# Side-chain replacements in an antibody Fv against a MIP18 family-like domain

The starting design is an antibody Fv modelled against a MIP18 family-like domain-containing protein, at a site made of loops and neighboring helices.

Target sequence: MIEEEEVWEKLEKVEDPEFGTSMVEMGLIDSVKIKDETVQVRFHLTAPMCPPTFALDMGEQIKESVSDIEGVESVAVQVKNHNRAEELNQRLEEG

Starting Fv: VH: EVQLQQPGPVLVKPGASVRMSCKASGYTFTDYSMNWVKQSHGKSLEWIGIISPFYGYAKYNQKFKGKATLTVDTSSSTAYMELNSLTSEDSAVYYCTRTPPINEDYYTIVYWGQGTSVTVSS VL: DVVLTQTPLSLPVNIGDQASISCKSTKSVFTFNDVTYLDWYLQKPGQSPQLLIYLTSNRASGVPDRFSGSGSGTDFTLKISRVEAEDLGVYYCFQNMSSRTFGSGTKLEIK

The two are predicted to dock like this:
Amino acid sequence: MIEEEEVWEKLEKVEDPEFGTSMVEMGLIDSVKIKDETVQVRFHLTAPMCPPTFALDMGEQIKESVSDIEGVESVAVQVKNHNRAEELNQRLEEG
Amino acid sequence: EVQLQQPGPVLVKPGASVRMSCKASGYTFTDYSMNWVKQSHGKSLEWIGIISPFYGYAKYNQKFKGKATLTVDTSSSTAYMELNSLTSEDSAVYYCTRTPPINEDYYTIVYWGQGTSVTVSS
Amino acid sequence: DVVLTQTPLSLPVNIGDQASISCKSTKSVFTFNDVTYLDWYLQKPGQSPQLLIYLTSNRASGVPDRFSGSGSGTDFTLKISRVEAEDLGVYYCFQNMSSRTFGSGTKLEIK
């Protein structure tokens, strides 16, 4: 059984490159939802016009960190409120 | 055309507080972070902090925690910085700055206000 | 914390001379995806600073090709191949992101 607390502990180690501070500390994680062996994480960046590569890098770090949790089969990550959100989320789904 | 309008020089007494504005125009205010920079004696530059107008998140250089407070008013496209407990060491020019994307992968400080000169004197 | 120290503090030159300004960091400058986040600014007298070089070696829009930047890790250099009167002012290196820090400044002035 996947524990939500363990997901949040992993997320605490992912830092926003602009601010150099934990995403969790800054309140950038919008939701964590667990369904069966899938963990869904939605997040935003500090501004809608942040560089797309920051969004992609943070999304990949979330996937990698949460995938290390025992019992996790897949991780779905979405960025919110970015000016290129649809494009970025499509790229994040492919990886 | 991007403009960051700051007020002219201010003279304040030691121990007082000052709140200075930075009115933005020529772009969507909430799209980009706003930085503040101190310049002492026309030489050294110090980054004070950054604020996200969209979310209101602010981060400070440790040196300025407790000294500076960054806020925004999105309805007027205006950023503010308040400095408290003023001393002569706070006499400086203070710039607001904006970090637009240079390309898809990088952004840095490009737009600067004209600066507000603060003089702390008895 | 990161400290950026520039040398020399003052650089007197004649028009047409080459100029070289060093920026040294106490720690490796912030790197993201193999790119080093070190910029250079010029502040001309009576003006706000203006971006000159970004990401170590890229000239900002409108910056003449007599300006070039180089370096990696902790050691960075700005070069001006032939100084012109409009190049006078104070040059700052800047680490962007993580620990945003300006260098100590180098004043370029005519002998």

HC and LC denote the heavy and light chains, each numbered sequentially rather than by an antibody scheme. CDR-H1 lies against target M49, while CDR-H2 covers target F19, H44 and T46. HC Y107 and LC F32, Y37 and M97 gather around target F54. Target E18 accepts hydrogen bonds from HC S33 and Y107. All structures and binding effects here are computed estimates, which only experiments could confirm.

Each design is built on the best so far, the incumbent, and compared with it.

## 1. HC S33N

HC S33N is expected to help. Serine at this CDR-H1 position hydrogen-bonds to target E18. Asparagine keeps that bond and adds one to target T46, probably because its longer amide side chain can bridge the two target loops. This design becomes the incumbent.

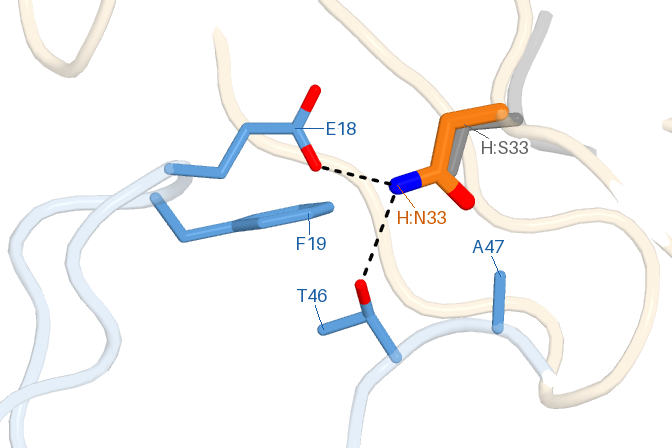
HC S33N beside target E18, F19, T46 and A47, with the old side chain gray, the new one orange and target residues blue. Throughout, dashed lines are the polar contacts of just the one model drawn; only those that persist from model to model count as bonds in the text.

## 2. HC Y106F

Predicted affinity increases with HC Y106F, and the replacement is kept. The CDR-H3 tyrosine has no consistent target contact, and phenylalanine only grazes target P51 and F54. Nearby contacts appear between HC P100 and target P51, LC F30 and target F54, and HC N33 and target E18. Salt bridges from HC E104 to target R84 and LC R100 to target E18 disappear. Removing the hydroxyl may let the loops settle against this nonpolar patch.

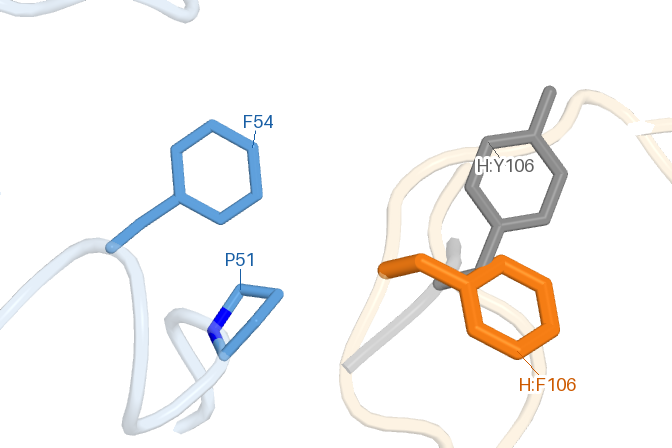
HC Y106F with target P51 and F54.

## 3. LC R100Y

LC R100Y is predicted to be deleterious. The CDR-L3 arginine rests against target E18 and hydrogen-bonds to its backbone, whereas tyrosine hardly reaches it. CDR-L1 gains contacts with target L56, D57 and E60, but HC K59 loses a hydrogen bond to target T21. A flexible, positive donor seems better suited to this acidic loop, and arginine stays.

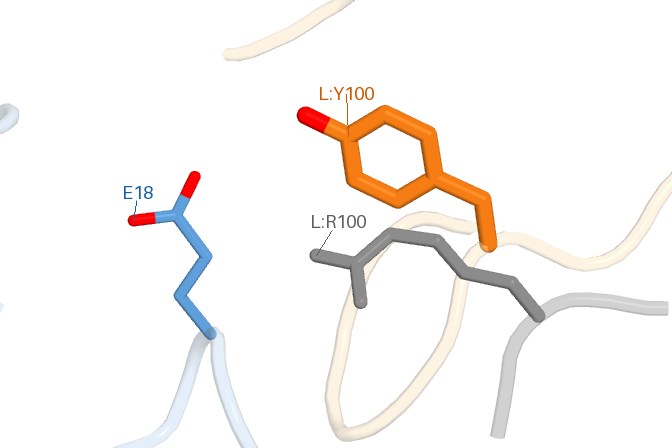
LC R100Y with target E18.

## 4. HC F54A + LC F32Y

Together, HC F54A + LC F32Y are expected to help. In CDR-H2, alanine gives up phenylalanine's contact with target P48 and only brushes target T46. In CDR-L1, tyrosine retains contact with target F54 and D57, loses target T53, and hydrogen-bonds to D57. Either less bulk or the new bond could be responsible, and this design cannot separate them. Both replacements carry forward.

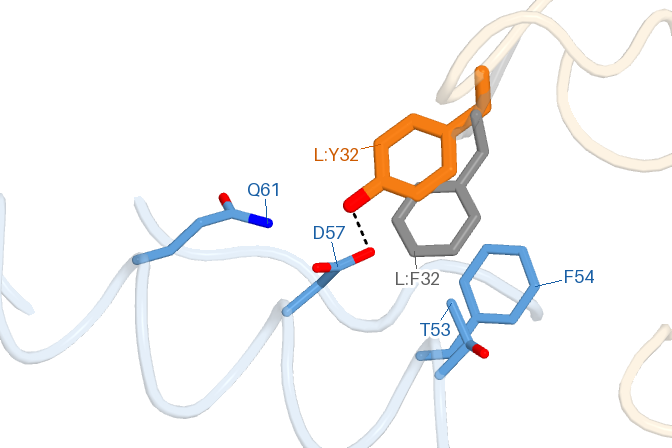
LC F32Y with target T53, F54, D57 and Q61.

## 5. LC M97F

With LC M97F, predicted affinity decreases sharply. Methionine in CDR-L3 nestles against target P17 and F54. Phenylalanine touches both and adds target E18, so the contacts alone don't explain the loss. Perhaps a rigid ring fits poorly where a flexible chain can adapt. The incumbent stands.

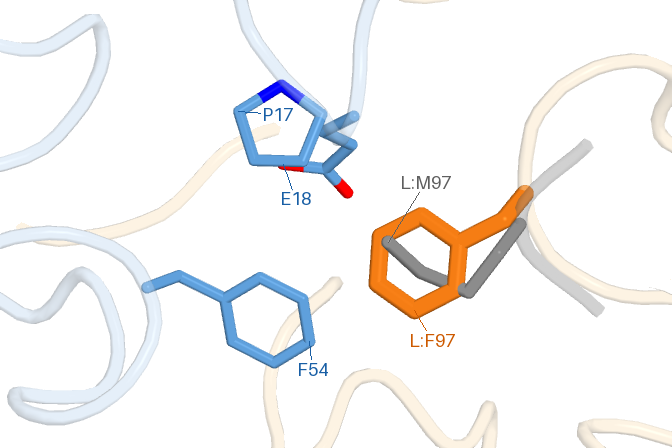
LC M97F with target P17, E18 and F54.

## 6. HC N35D

HC N35D is expected to hurt and is dropped. The CDR-H1 asparagine sits at the edge of target E18, and aspartate makes no lasting target contact. LC contacts with target P17 rearrange, and HC K59 loses its bond to target T21. A plausible cause is the negative charge introduced near the target's glutamate.

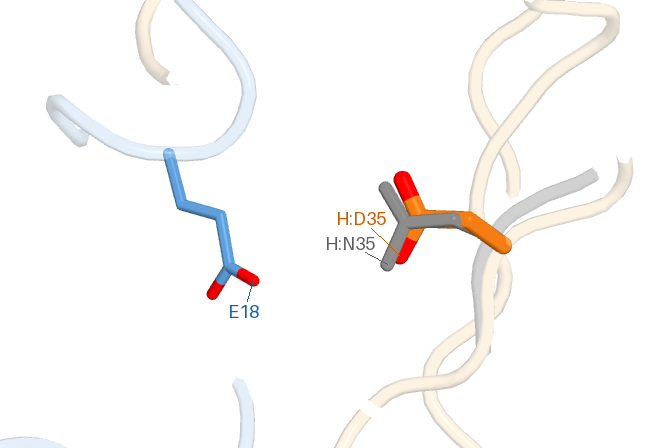
HC N35D with target E18.

## 7. HC T30L

HC T30L is predicted to be neutral. Both threonine and leucine merely skim target P48 from this CDR-H1 position, so the added hydrophobic surface apparently has little to cover. The incumbent keeps threonine.

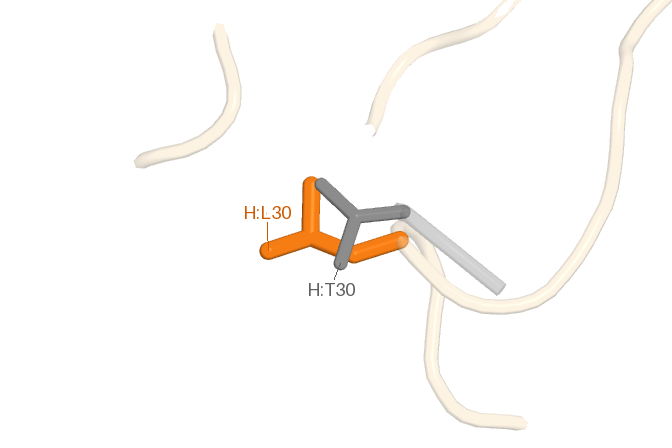
HC T30L, with no target residue close enough to be drawn.

## 8. HC Y55I

HC Y55I is predicted to be beneficial, giving a new incumbent. Tyrosine in CDR-H2 lies against target H44 and T46, while isoleucine touches only T46. Elsewhere, HC Y57 gains a hydrogen bond to target E25, HC N33 closes against target E18, and LC Y32 reaches target P17. The more compact side chain may let the surrounding loops seat better.

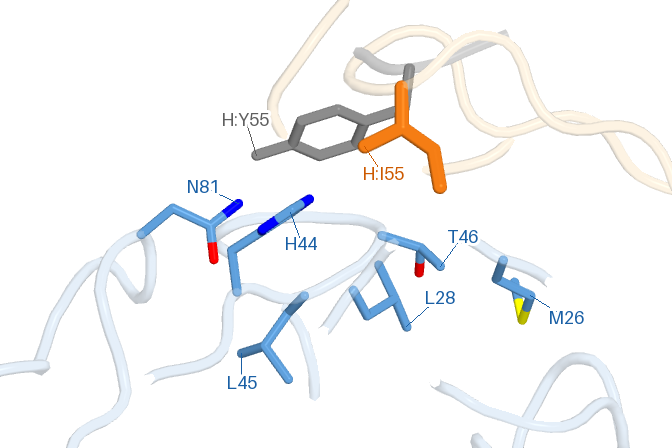
HC Y55I with target M26, L28, H44, L45, T46 and N81.

## 9. HC S52P + HC I55F

HC S52P + HC I55F are expected to hurt badly, and neither is kept. Serine in CDR-H2 hydrogen-bonds to the backbone of target T46. Proline cannot supply that bond, though it touches target F19 and T46. Phenylalanine adds target L28 to isoleucine's contact with T46. Meanwhile, HC N33 loses its packing against target E18 and F19. The missing bond and crowding are both plausible causes, but blame cannot be assigned to either replacement alone.

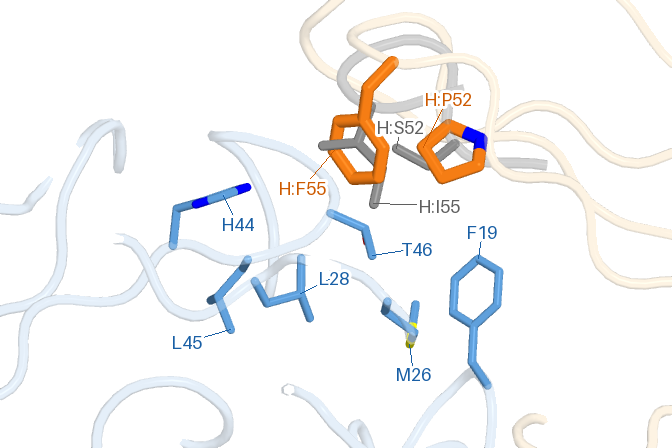
HC S52P + HC I55F with target F19, M26, L28, H44, L45 and T46.

## 10. HC I55F + LC Y32W

Predicted affinity decreases with HC I55F + LC Y32W. Phenylalanine reaches target H44 as well as T46, much as the earlier tyrosine did. Tryptophan preserves contact with target F54 and the hydrogen bond to target D57, but loses target P17. The bonds from HC Y57 to target E25 and HC Y107 to target E18 also vanish. Either larger side chain might be shifting the fit, and the incumbent remains.

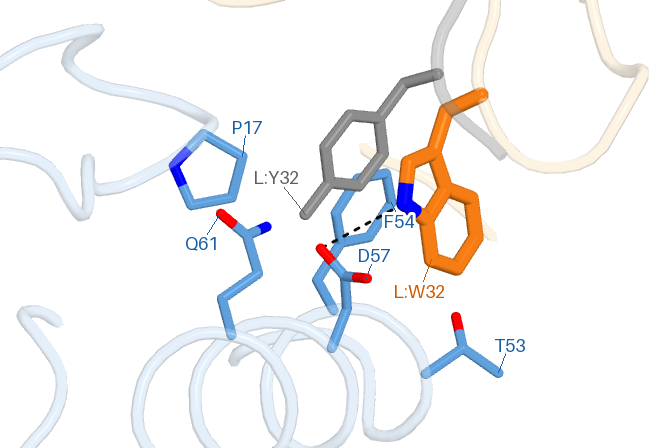
LC Y32W with target P17, T53, F54, D57 and Q61.

## 11. HC T99D

HC T99D is predicted to be strongly deleterious. Threonine in CDR-H3 hydrogen-bonds to target E18, whereas aspartate puts a negative charge close to that carboxylate. LC Y32 also slips away from target P17 and F54. Trading a hydrogen bond for repulsion is the likely explanation, echoing HC N35D. Threonine stays.

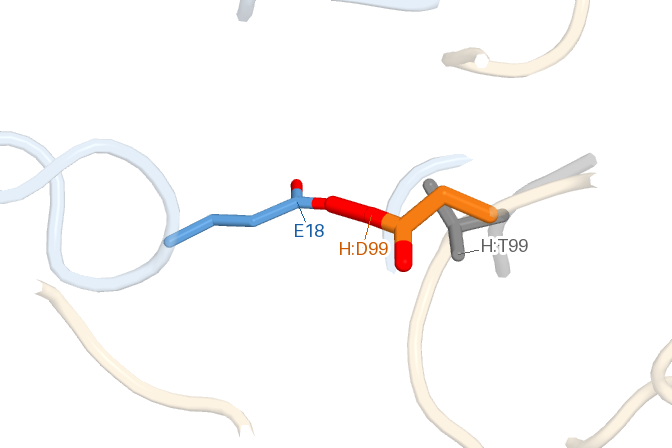
HC T99D with target E18.

## 12. LC Y32F

Reverting with LC Y32F leaves predicted affinity about the same, so tyrosine is retained. Phenylalanine loses the hydrogen bond to target D57 and exchanges target P17 for T53, but still lies against target F54 and D57. The hydroxyl therefore seems dispensable here. That hints that HC F54A contributed the gain in design 4, although the background has since changed.

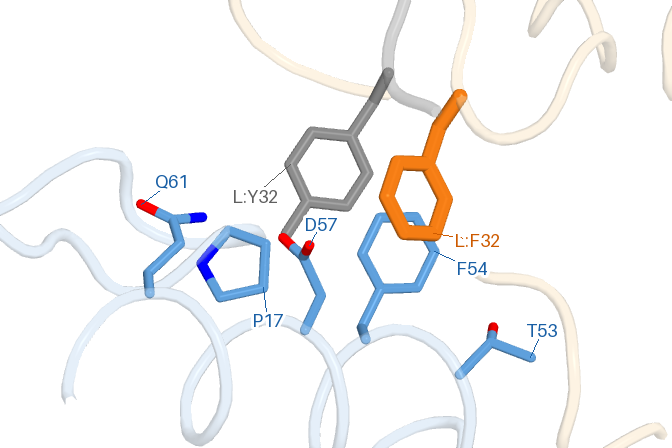
LC Y32F with target P17, T53, F54, D57 and Q61.

## 13. HC S52I

HC S52I brings a large decrease in predicted affinity and is rejected. Isoleucine touches target F19 and T46 but lacks serine's bond to the T46 backbone. CDR-H1 suffers too: HC D31 loses its backbone hydrogen bond with target M49, and HC N33 its packing against target E18 and F19. The added bulk may be wedging the surfaces apart.

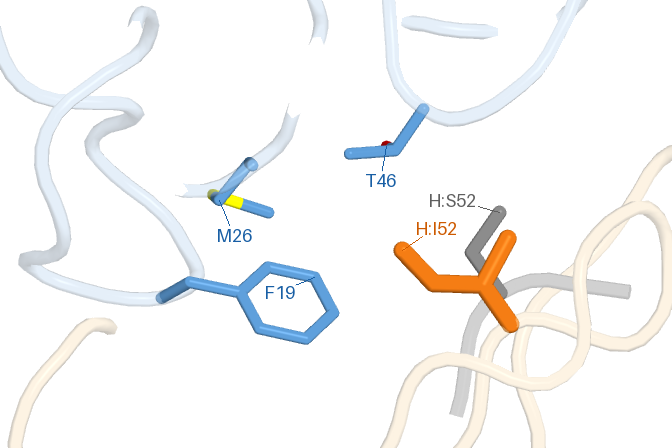
HC S52I with target F19, M26 and T46.

## 14. HC I50P + HC Y57P

The pair HC I50P + HC Y57P is expected to hurt severely. Proline at HC 50 keeps isoleucine's contacts with target E18 and F19. At HC 57, tyrosine covers target F19 and M26 and hydrogen-bonds to target E25, while proline makes only glancing contact. HC K59 also loses its bond to the target F19 backbone. The prolines may distort CDR-H2, though their separate effects are unknown. Neither carries forward.

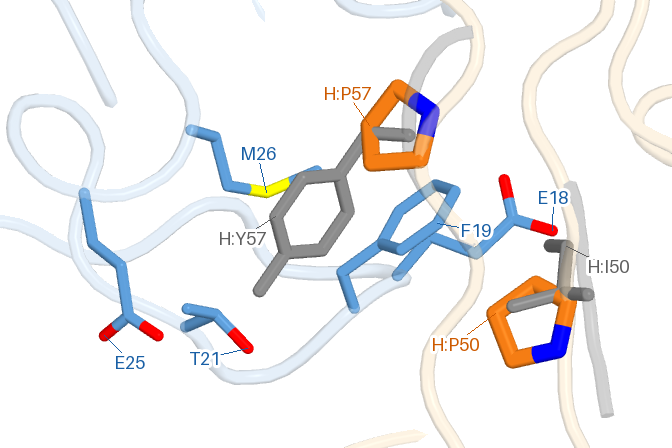
HC I50P + HC Y57P with target E18, F19, T21, E25 and M26.

## 15. HC S52V

HC S52V is predicted to be highly deleterious. Like isoleucine, valine touches target F19 and T46 without serine's hydrogen bond. Again HC D31 loses its backbone bond with target M49, and HC N33 its packing against target E18 and F19. Even this smaller branched side chain appears to fit poorly, so the incumbent holds.

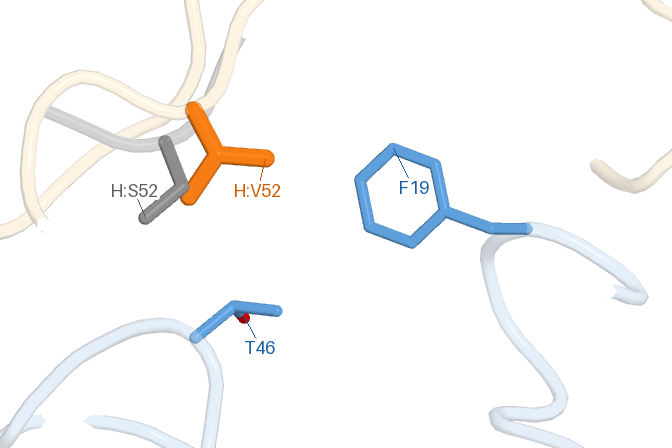
HC S52V with target F19 and T46.

## 16. HC Y57S

Predicted affinity decreases with HC Y57S. Serine scarcely reaches target F19 and M26 and loses tyrosine's bond to target E25, while HC K59 lets go of target T21. This position probably needs the ring's reach and surface, which a hydroxyl alone cannot replace. Tyrosine stays.

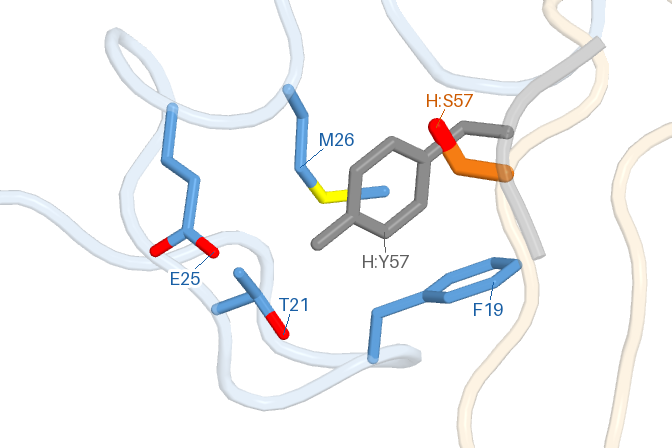
HC Y57S with target F19, T21, E25 and M26.

## 17. HC S52T

HC S52T is expected to hurt substantially and is not adopted. Threonine preserves serine's hydrogen bond to the target T46 backbone, so losing that bond cannot explain every result here. Like proline, isoleucine and valine, it touches target F19, while HC N33 loses its packing against target E18 and F19. The shared pattern suggests that even an extra methyl group crowds this spot.

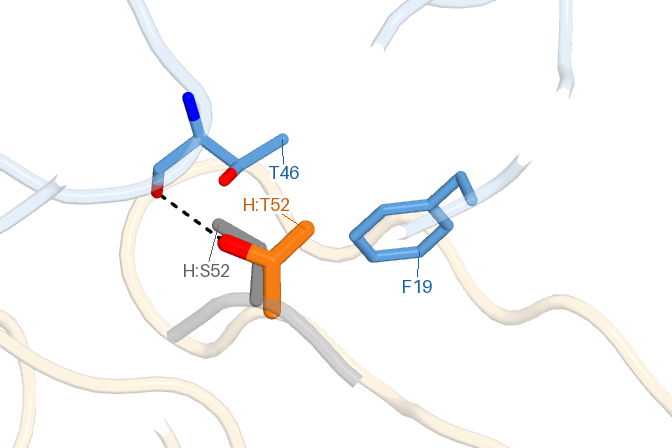
HC S52T with target F19 and T46.

## The best design and what the target favors

Design 8 is the best overall, carrying HC S33N + HC F54A + HC Y55I + HC Y106F + LC F32Y. Its predicted affinity is far above that of the starting Fv, and its interface is modelled with confidence.

Final Fv: VH: EVQLQQPGPVLVKPGASVRMSCKASGYTFTDYNMNWVKQSHGKSLEWIGIISPAIGYAKYNQKFKGKATLTVDTSSSTAYMELNSLTSEDSAVYYCTRTPPINEDFYTIVYWGQGTSVTVSS VL: DVVLTQTPLSLPVNIGDQASISCKSTKSVFTYNDVTYLDWYLQKPGQSPQLLIYLTSNRASGVPDRFSGSGSGTDFTLKISRVEAEDLGVYYCFQNMSSRTFGSGTKLEIK

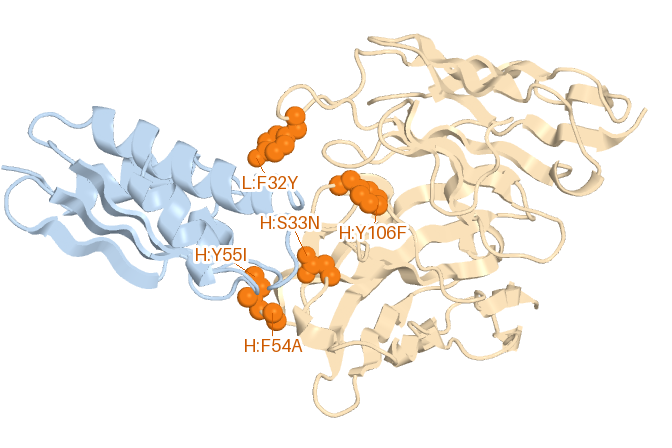
The whole final complex, with the target pale blue, the Fv pale orange and side chains that differ from the start shown as orange spheres.

The predictions favor surrounding target E18 with hydrogen-bond donors: HC N33, T99 and Y107, plus LC R100 at its backbone. They disfavor acidic side chains nearby, at HC 35 or 99, and tyrosine in place of that arginine.

Around target F19 and T46, they favor a close fit. Asparagine at HC 33 bridges target E18 and T46, HC 52 prefers serine to every larger residue tried, and HC 55 does best with isoleucine, alongside alanine at HC 54. Tyrosine at HC 57 spans target F19, M26 and E25, with HC I50 and K59 also covering F19. Both designs that put proline into CDR-H2 fare poorly.

At the nonpolar surface of target P17, M49, P51 and F54, the predictions favor flexible methionine at LC 97, phenylalanine at HC 106, and either tyrosine or phenylalanine at LC 32. HC D31, Y32 and P100 cover target M49. Throughout the site, they favor side chains that leave their neighbors' contacts intact over those that simply touch more of the target.